The target is a DUF3089 domain-containing protein from Bacteroides, and the binder is a 76-residue minibinder.
Target sequence: MWYAERNDQGDGVDVFYIPSTWEFDWKTSDSLVSHYADPSLPEHRVHMETEMAKVTEYMASGNNFYSPHYRNITLDSWATFNEDTIARRYMDVSFKDVKAAFRHFLINYNQGRPFILAGFSQGGKSVVELMKHLSEEERKRMIATYVFGIQGYSC
Starting binder, the first current lead: DDSWDYYDPGEKDDDDDNRKWKIVLEIRKGGMTFRLEFDLNLSSEEFKKLAKKANDIFKKMKKLMKEMAKDFDDDD

Modelled complex:
């Protein structure tokens, strides 16, 4: 599941942007509480896009912009103030989606061009984790990284 | 609101020109810390040509960071 904006003018750089989320926990169709956004739901995708519209405007302008809709942890996970719970939920699901999406970007969209990695809040953590998994060839193609974080923010 | 956290390593006379460049910006407001880390790869002439676009994005992200810090109302 993807948000993508291509610039056909030829001068853009490829940008892989990993957003944060604005979902609280919610109940699935079986009435089980979910601690993950569900990118298959249009409402969740719209929230993700709306919350990051200004970043998207800045990053996508004149560029080949790609951003995954991934199963990021909900804001209620951060509200637990439990580092083990937050880390476990993030690494078990969210980061696996990010890795798969990044691999998909490299194979199907990037086509061997230089690229930028950028991430906001939870997505910034994802950039840091992705960098641990880059091949030497991928590192050589990475132009820049942007990691934007907010501390003290309980959500 | 320009360059308070800007670092430009400039052109160096090193033999390999395998330079990386990093800036860290922080704004503390309303009990919150907003932090932007920017890392730039200047290891090749191709990347040096692309650095302008990366720097333009960085300037926009810095502006966004300041806008978000204002929204955490502490002296409007």
All structures and outcomes here are computed from modelled interfaces; none has been measured by experiment.

Does changing methionine 32 to valine, arginine 35 to tyrosine and methionine 61 to leucine strengthen or weaken the complex with the target? In the current lead, Met32 and Arg35 sit on the binder's second strand. Met32 rests against the target's Gln151 and Gly152, while Arg35 pairs backbone to backbone with the target's Gly149. Met61, on the binder's first helix, touches the target's Val55, Met59 and Phe148.

Prediction: Weakens it, by a wide margin. The model no longer places the binder with confidence, so there are no new contacts to read. All three substitutions keep or add nonpolar surface, and the old contacts don't explain so large a loss. The current lead stays as it was.

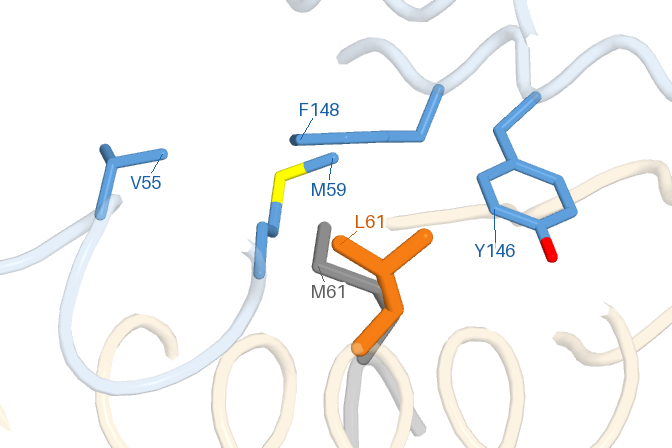
Close-up of methionine 61 to leucine near the target's Val55, Met59, Tyr146 and Phe148, with the old side chain gray, the new one orange and the target's residues blue. Each close-up shows one of several predicted models, with close polar atoms joined by dashes; a bond that most other predictions lack is treated as absent in the text.

Can you tell me, please, whether binding to the target gets worse or better when threonine 33 becomes asparagine, phenylalanine 34 becomes tyrosine and arginine 35 becomes tyrosine? These are three neighbors on the binder's second strand. Thr33 and Arg35 pair through their backbones with the target's Gln151 and Gly149, and the ring of Phe34 lies against the target's Ile150.

Prediction: Worse, most likely, and by a lot. Again the modelled binder has no dependable position on the target. One possible reason is that tyrosine 34 brings a polar hydroxyl to a ring that had been covering greasy Ile150, but the three substitutions are not separated. None is kept.

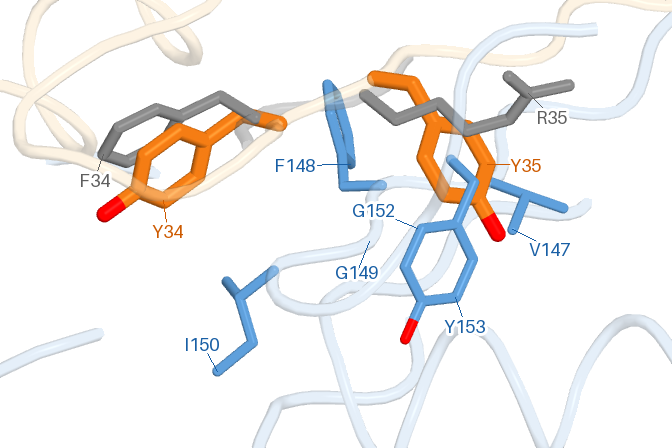
Close-up of arginine 35 to tyrosine and phenylalanine 34 to tyrosine, with the target's Val147, Phe148, Gly149, Ile150, Gly152 and Tyr153.

Assess whether the variant with phenylalanine 47 to leucine, alanine 54 to leucine and leucine 64 to phenylalanine is likely to gain or lose affinity for the target. All three positions are on the binder's first helix. Phe47 covers the target's Pro114, Lys140, Arg141 and Ile143; Ala54 hydrogen-bonds through its own backbone to the target's Tyr146; Leu64 touches the target's Lys54 and Tyr58.

Prediction: Likely to lose affinity, and heavily. The model finds no trustworthy arrangement for the complex. Leucine is much bulkier than alanine, so crowding at position 54 is a reasonable suspicion, though the step cannot isolate it. The current lead is unchanged.

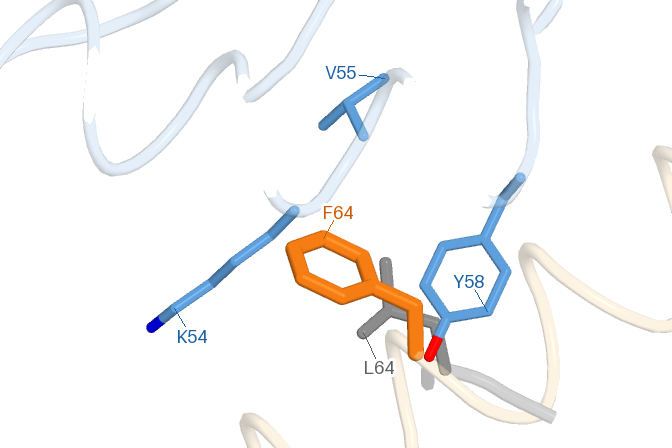
Close-up of leucine 64 to phenylalanine, with the target's Lys54, Val55 and Tyr58.

Weaker or stronger: the binder with aspartate 39 to threonine, phenylalanine 47 to threonine and leucine 64 to methionine? Asp39, on the second strand, pairs by backbone with the target's Thr145 and makes a further hydrogen bond to that residue. Phe47 and Leu64, on the helix, hold the contacts described in the previous step.

Prediction: Stronger. Thr39 keeps the backbone pairing with Thr145 but not the extra bond. Thr47 touches only Arg141 and Ile143, while Met64 reaches the target's Val55, Tyr58 and Phe148. Elsewhere, the binder's Asn41 side chain bonds to the backbone of the target's Arg139, Glu46 meets Pro114 and Glu67 hydrogen-bonds to Tyr58; Met61 gives up Val55 and Phe148. The strand pairing, it seems, does not need a charge at position 39, but no single substitution can claim the gain. All three carry forward in a new current lead.

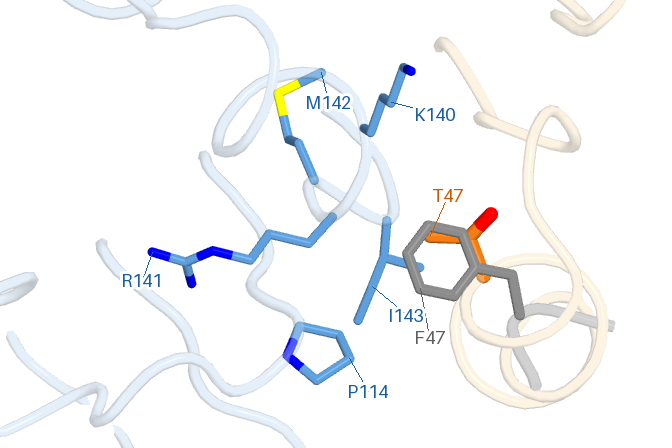
Close-up of phenylalanine 47 to threonine, with the target's Pro114, Lys140, Arg141, Met142 and Ile143.

Does changing arginine 35 to methionine, leucine 36 to lysine and glutamate 67 to aspartate strengthen or weaken the complex with the target? On the second strand, Arg35 pairs by backbone with the target's Gly149 and Leu36 packs against Phe148. On the helix, Glu67 hydrogen-bonds to the target's Tyr58.

Prediction: Weakens it, severely. No reliable placement survives in the model. Lysine 36 would put a positive charge where a greasy side chain had met the ring of Phe148, which is a likely contributor. The current lead holds.

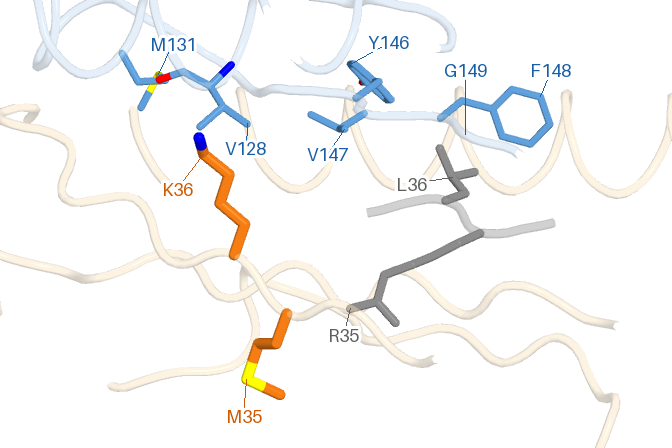
Close-up of leucine 36 to lysine and arginine 35 to methionine, the variant laid onto the earlier design's pose, with the target's Val128, Met131, Tyr146, Val147, Phe148 and Gly149.

Can you tell me, please, whether binding to the target gets worse or better with threonine 39 to isoleucine, isoleucine 57 to valine and lysine 60 to arginine? Thr39 pairs by backbone with the target's Thr145. On the helix, Ile57 sits against the target's Met59 and Tyr146, and Lys60 lies along Tyr58.

Prediction: Worse, most likely, though the binder keeps its place. Ile39 retains the backbone pairing and Arg60 still touches Tyr58, but Val57 reaches only Tyr146, and Glu67 loses its hydrogen bond to Tyr58. Valine is smaller than isoleucine, which may account for the missing contact with Met59. The substitutions are dropped.

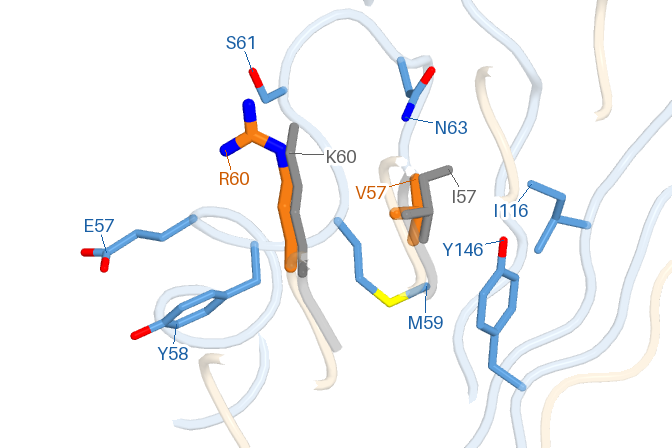
Close-up of isoleucine 57 to valine and lysine 60 to arginine, with the target's Glu57, Tyr58, Met59, Ser61, Asn63, Ile116 and Tyr146.

Assess whether the variant with leucine 50 to glutamate, alanine 54 to phenylalanine and lysine 60 to glutamine is likely to gain or lose affinity for the target. All are helix positions. Leu50 nestles among the target's Val13, Pro114 and Ile143, Ala54 bonds through its backbone to Tyr146, and Lys60 touches Tyr58.

Prediction: Likely to lose affinity, by a large amount. The model cannot settle the binder on the target. Glutamate 50 would set a negative charge among three nonpolar residues, a plausible source of trouble alongside the large ring at position 54. The current lead remains.

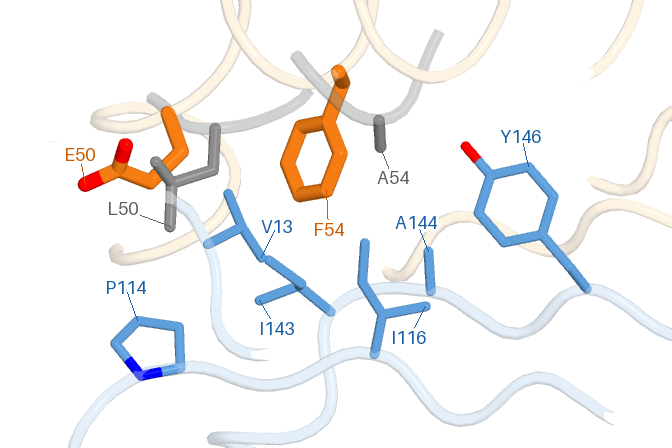
Close-up of alanine 54 to phenylalanine and leucine 50 to glutamate, with the target's Val13, Pro114, Ile116, Ile143, Ala144 and Tyr146.

Weaker or stronger: the binder with phenylalanine 34 to threonine, glutamate 37 to lysine and serine 44 to histidine? Phe34 covers the target's Ile150 from the second strand, Glu37 pairs by backbone with Val147, and Ser44, in the loop before the helix, only grazes Lys140.

Prediction: Weaker, and markedly so. Confidence in the modelled complex disappears. Threonine is smaller and more polar than phenylalanine, so the cover over Ile150 probably suffers, but the other two substitutions may matter as well. Nothing is carried forward.

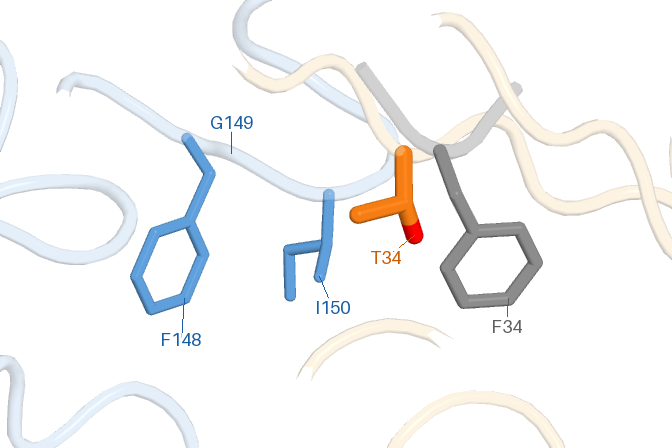
Close-up of phenylalanine 34 to threonine, with the target's Phe148, Gly149 and Ile150.

Does changing aspartate 15 to glutamate, methionine 32 to valine and methionine 64 to leucine strengthen or weaken the complex with the target? Asp15 is in a loop with no lasting contact. Met32, at the start of the second strand, now leans on the target's Tyr153, and Met64 on the helix touches Val55, Tyr58 and Phe148.

Prediction: Does neither, to any clear degree. Glu15 still makes no lasting contact, and Val32 only brushes Ile150, Gln151 and Gly152. Leu64 swaps Phe148 for Lys54 while keeping Val55 and Tyr58, and the binder's Met61 gains a contact with Tyr58. Leucine and methionine are both nonpolar and similar in size, which probably makes them near equivalents here. The current lead stays.

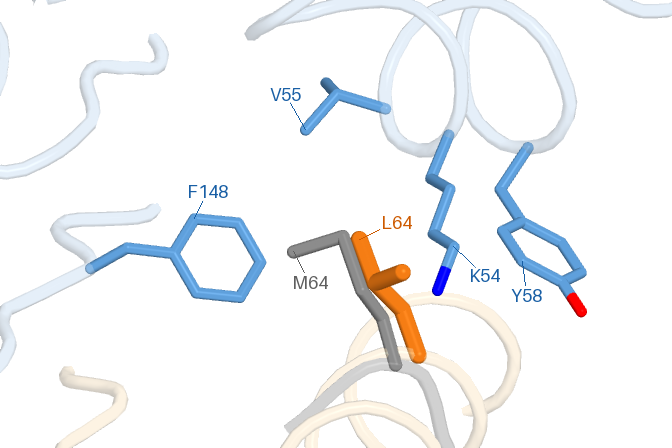
Close-up of methionine 64 to leucine, with the target's Lys54, Val55, Tyr58 and Phe148.

Can you tell me, please, whether binding to the target gets worse or better with leucine 36 to proline, phenylalanine 38 to leucine and lysine 63 to glutamine? Leu36 and Phe38, on the second strand, pack against the target's Phe148 and Tyr146. Lys63, on the helix, has no lasting contact.

Prediction: Worse, most likely, and by a wide gap. The model gives no convincing complex. Proline fits poorly within a strand, and this strand pairs directly with the target, so position 36 is the likeliest weak point. The current lead is kept.

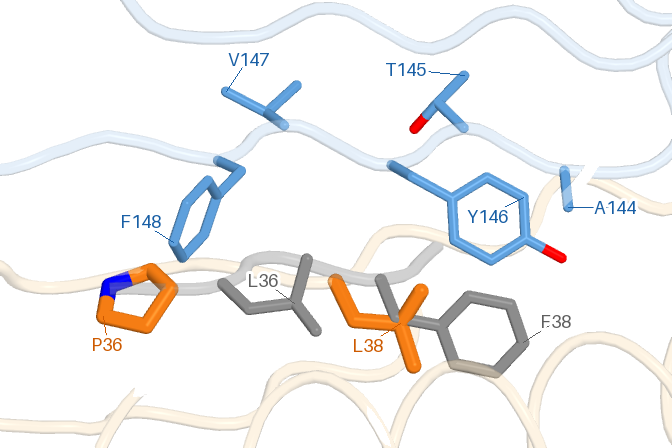
Close-up of phenylalanine 38 to leucine and leucine 36 to proline, the variant laid onto the earlier design's pose, with the target's Ala144, Thr145, Tyr146, Val147 and Phe148.

Assess whether the variant with lysine 53 to glycine, isoleucine 57 to phenylalanine and glutamate 67 to lysine is likely to gain or lose affinity for the target. Along the helix, Lys53 rests on the target's Val13, Ile57 on Met59 and Tyr146, and Glu67 hydrogen-bonds to Tyr58.

Prediction: Likely to lose affinity, to a large extent. The complex is no longer modelled with confidence. Glycine has no side chain to offer Val13 and tends to loosen a helix, which may be part of the answer; the step cannot apportion the loss. No substitution is retained.

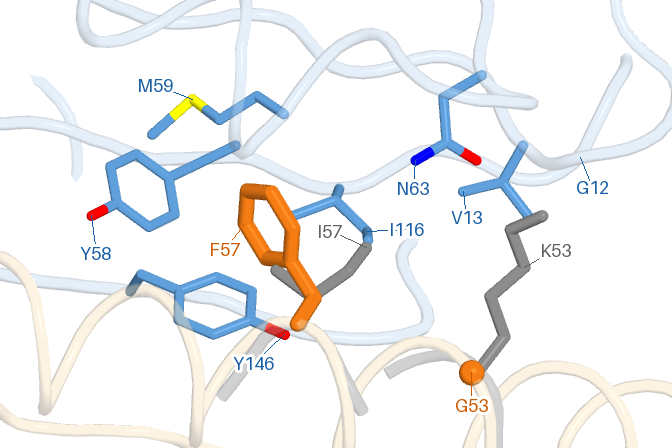
Close-up of isoleucine 57 to phenylalanine and lysine 53 to glycine, with the target's Gly12, Val13, Tyr58, Met59, Asn63, Ile116 and Tyr146.

Weaker or stronger: the binder with glutamate 37 to methionine, phenylalanine 38 to leucine and glutamate 46 to leucine? Glu37 pairs by backbone with the target's Val147, Phe38 packs against Tyr146, and Glu46, at the start of the helix, touches Pro114.

Prediction: Weaker, by a large margin. Yet the substituted positions keep their contacts, and Leu46 even adds Ile143. What changes is the binder's placement, which shifts. Its Tyr7 now meets the target's Trp78 and Ile150, and its Trp21 meets Met131, while Asn41 loses its bond to the backbone of Met142, Thr47 loses Arg141 and Ile57 loses Met59. The shift may be part of the cause, but the contacts don't show what sets it off. The current lead stands.

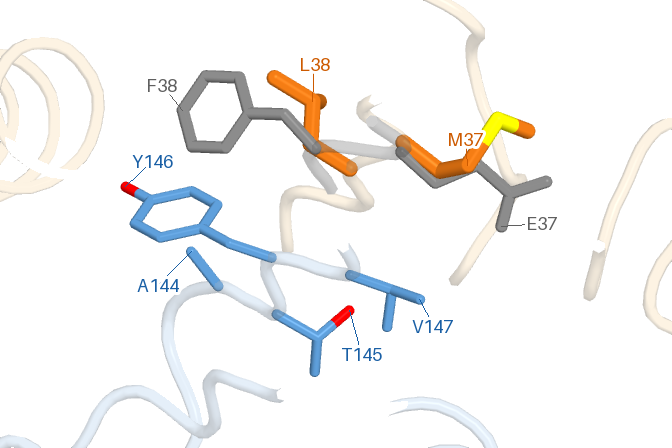
Close-up of glutamate 37 to methionine and phenylalanine 38 to leucine, with the target's Ala144, Thr145, Tyr146 and Val147.

Does changing threonine 47 to alanine, phenylalanine 58 to leucine and lysine 60 to isoleucine strengthen or weaken the complex with the target? On the helix, Thr47 touches the target's Arg141 and Ile143, Phe58 makes only marginal contact with Tyr146, and Lys60 lies against Tyr58.

Prediction: Weakens it, strongly. Ala47 keeps Ile143 but loses Arg141, as expected of a smaller side chain. Leu58 and Ile60 hold the old contacts, Leu36 gains Tyr146, and Lys53 lets go of Val13. These changes look too modest to explain the size of the loss. The current lead is untouched.

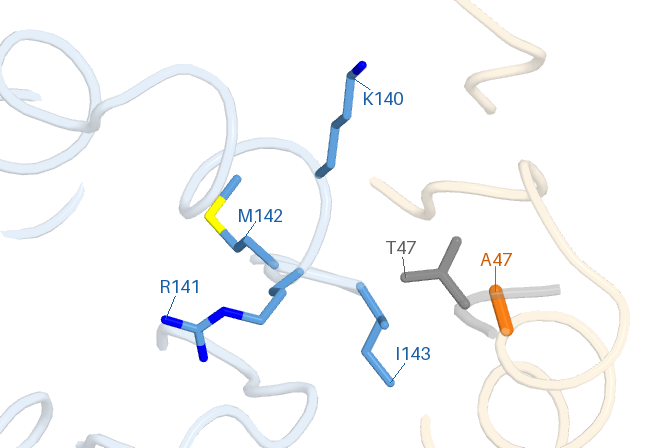
Close-up of threonine 47 to alanine, with the target's Lys140, Arg141, Met142 and Ile143.

Can you tell me, please, whether binding to the target gets worse or better with methionine 32 to tyrosine, leucine 50 to phenylalanine and alanine 54 to aspartate? Met32 leans on the target's Tyr153, Leu50 fills the space by Val13, Pro114 and Ile143, and Ala54 bonds through its backbone to Tyr146.

Prediction: Worse, most likely, and greatly so. No dependable complex emerges from the model. Aspartate 54 would replace a small nonpolar side chain with a charged one close to the target, a plausible cause that this step cannot confirm. The substitutions are set aside.

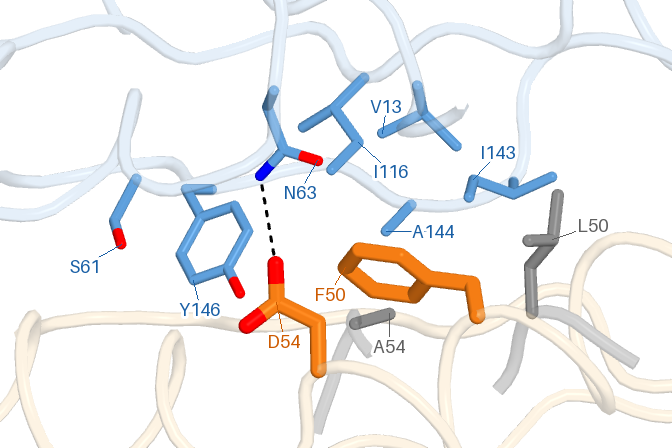
Close-up of leucine 50 to phenylalanine and alanine 54 to aspartate, with the target's Val13, Ser61, Asn63, Ile116, Ile143, Ala144 and Tyr146.

Assess whether the variant with arginine 35 to tyrosine, methionine 61 to leucine and phenylalanine 72 to tyrosine is likely to gain or lose affinity for the target. Arg35 offers only its backbone pairing with the target's Gly149, Met61 touches Met59, and Phe72, near the end of the helix, has no lasting contact.

Prediction: Likely to gain affinity. Tyr35 keeps the pairing and now also lies against Val147, Phe148, Gly149, Ile150 and Gln151. Leu61 trades Met59 for Tyr146 and Phe148, and Tyr72 still touches nothing lasting. Nearby, Met65 gains Gly149 and Met68 exchanges Phe148 for Ile150, while Glu67 loses its bond to Tyr58. The broad aromatic ring at position 35 probably helps, though the step does not isolate it. The first two substitutions also appear in the opening step, which failed with different partners and an earlier lead, so context seems to matter. All three join the current lead.

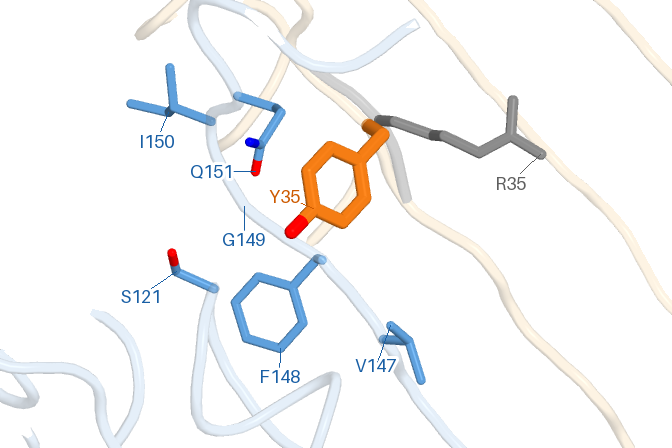
Close-up of arginine 35 to tyrosine, with the target's Ser121, Val147, Phe148, Gly149, Ile150 and Gln151.

Weaker or stronger: the binder with methionine 32 to valine, phenylalanine 38 to methionine and lysine 62 to alanine? Met32 now sits against the target's Ile150 and Gly152, Phe38 packs on Tyr146, and Lys62, on the helix, has no lasting contact.

Prediction: Neither, as far as the model can tell. Val32 and Met38 keep the same partners, and Ala62 remains free of the target. The side chain of Ser44 gains a hydrogen bond to the backbone of Lys140, while that of Asn41 loses one there. Nonpolar replacing nonpolar probably explains the tolerance at positions 32 and 38. The current lead stays.

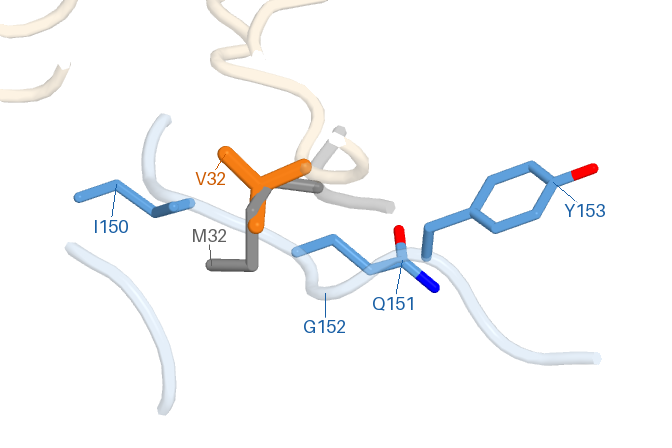
Close-up of methionine 32 to valine, with the target's Ile150, Gln151, Gly152 and Tyr153.

Does changing arginine 19 to histidine, tryptophan 21 to glutamine and glutamate 37 to threonine strengthen or weaken the complex with the target? Arg19, in a loop, and Trp21, on the first strand, have no lasting contact. Glu37 pairs by backbone with the target's Val147.

Prediction: Does neither, or too little to call. His19 and Gln21 still have no lasting contact, and Thr37 pairs with Val147 as before. That pairing belongs to the backbone, which probably explains why this change of side chain costs so little. The current lead is kept.

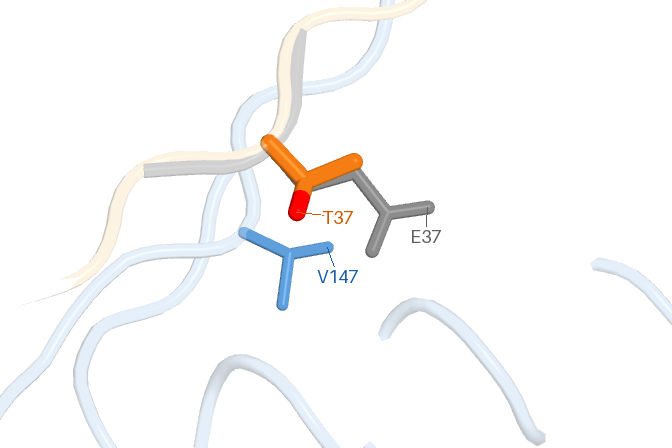
Close-up of glutamate 37 to threonine, with the target's Val147.

Which design comes out best overall? The one carrying threonine 39, threonine 47, methionine 64, tyrosine 35, leucine 61 and tyrosine 72, which is predicted to bind better than the starting binder.
Final binder: DDSWDYYDPGEKDDDDDNRKWKIVLEIRKGGMTFYLEFTLNLSSEETKKLAKKANDIFKKLKKMMKEMAKDYDDDD

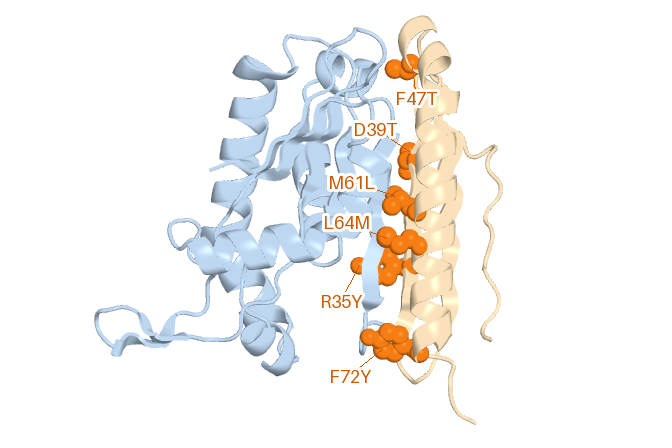
The whole final complex, with the target pale blue, the binder pale orange and the side chains that differ from the start shown as orange spheres.

What, then, does this target seem to want from a binder? The predictions favor a strand, residues 33 to 41, that pairs by backbone with the target's edge from Ile143 to Gln151. Positions 34, 36 and 38 call for nonpolar side chains over Ile150, Phe148 and Tyr146. Phenylalanine and leucine serve at 34 and 36, and methionine is tolerated at 38. Tyrosine looks useful at 35 in the later lead, and threonine works at 39 and is tolerated at 37. Asparagine 41 adds side-chain bonds to the target's backbone.

On the helix, leucine 50, isoleucine 57, leucine 61 and methionines 64, 65 and 68 supply the greasy face, with leucine also acceptable at 64. Alanine 54 is best left small: leucine, phenylalanine and aspartate there all appear in steps that fail badly. Lysine 53 and lysine 60 also look worth keeping, as does threonine 47, since every substitution tried at those positions in the later leads belongs to a losing step.

The predictions advise against charge at 36 or 50, proline within the pairing strand, and bulk or charge at 54. Because substitutions were tried in threes, each of these lessons is a strong hint rather than an isolated effect.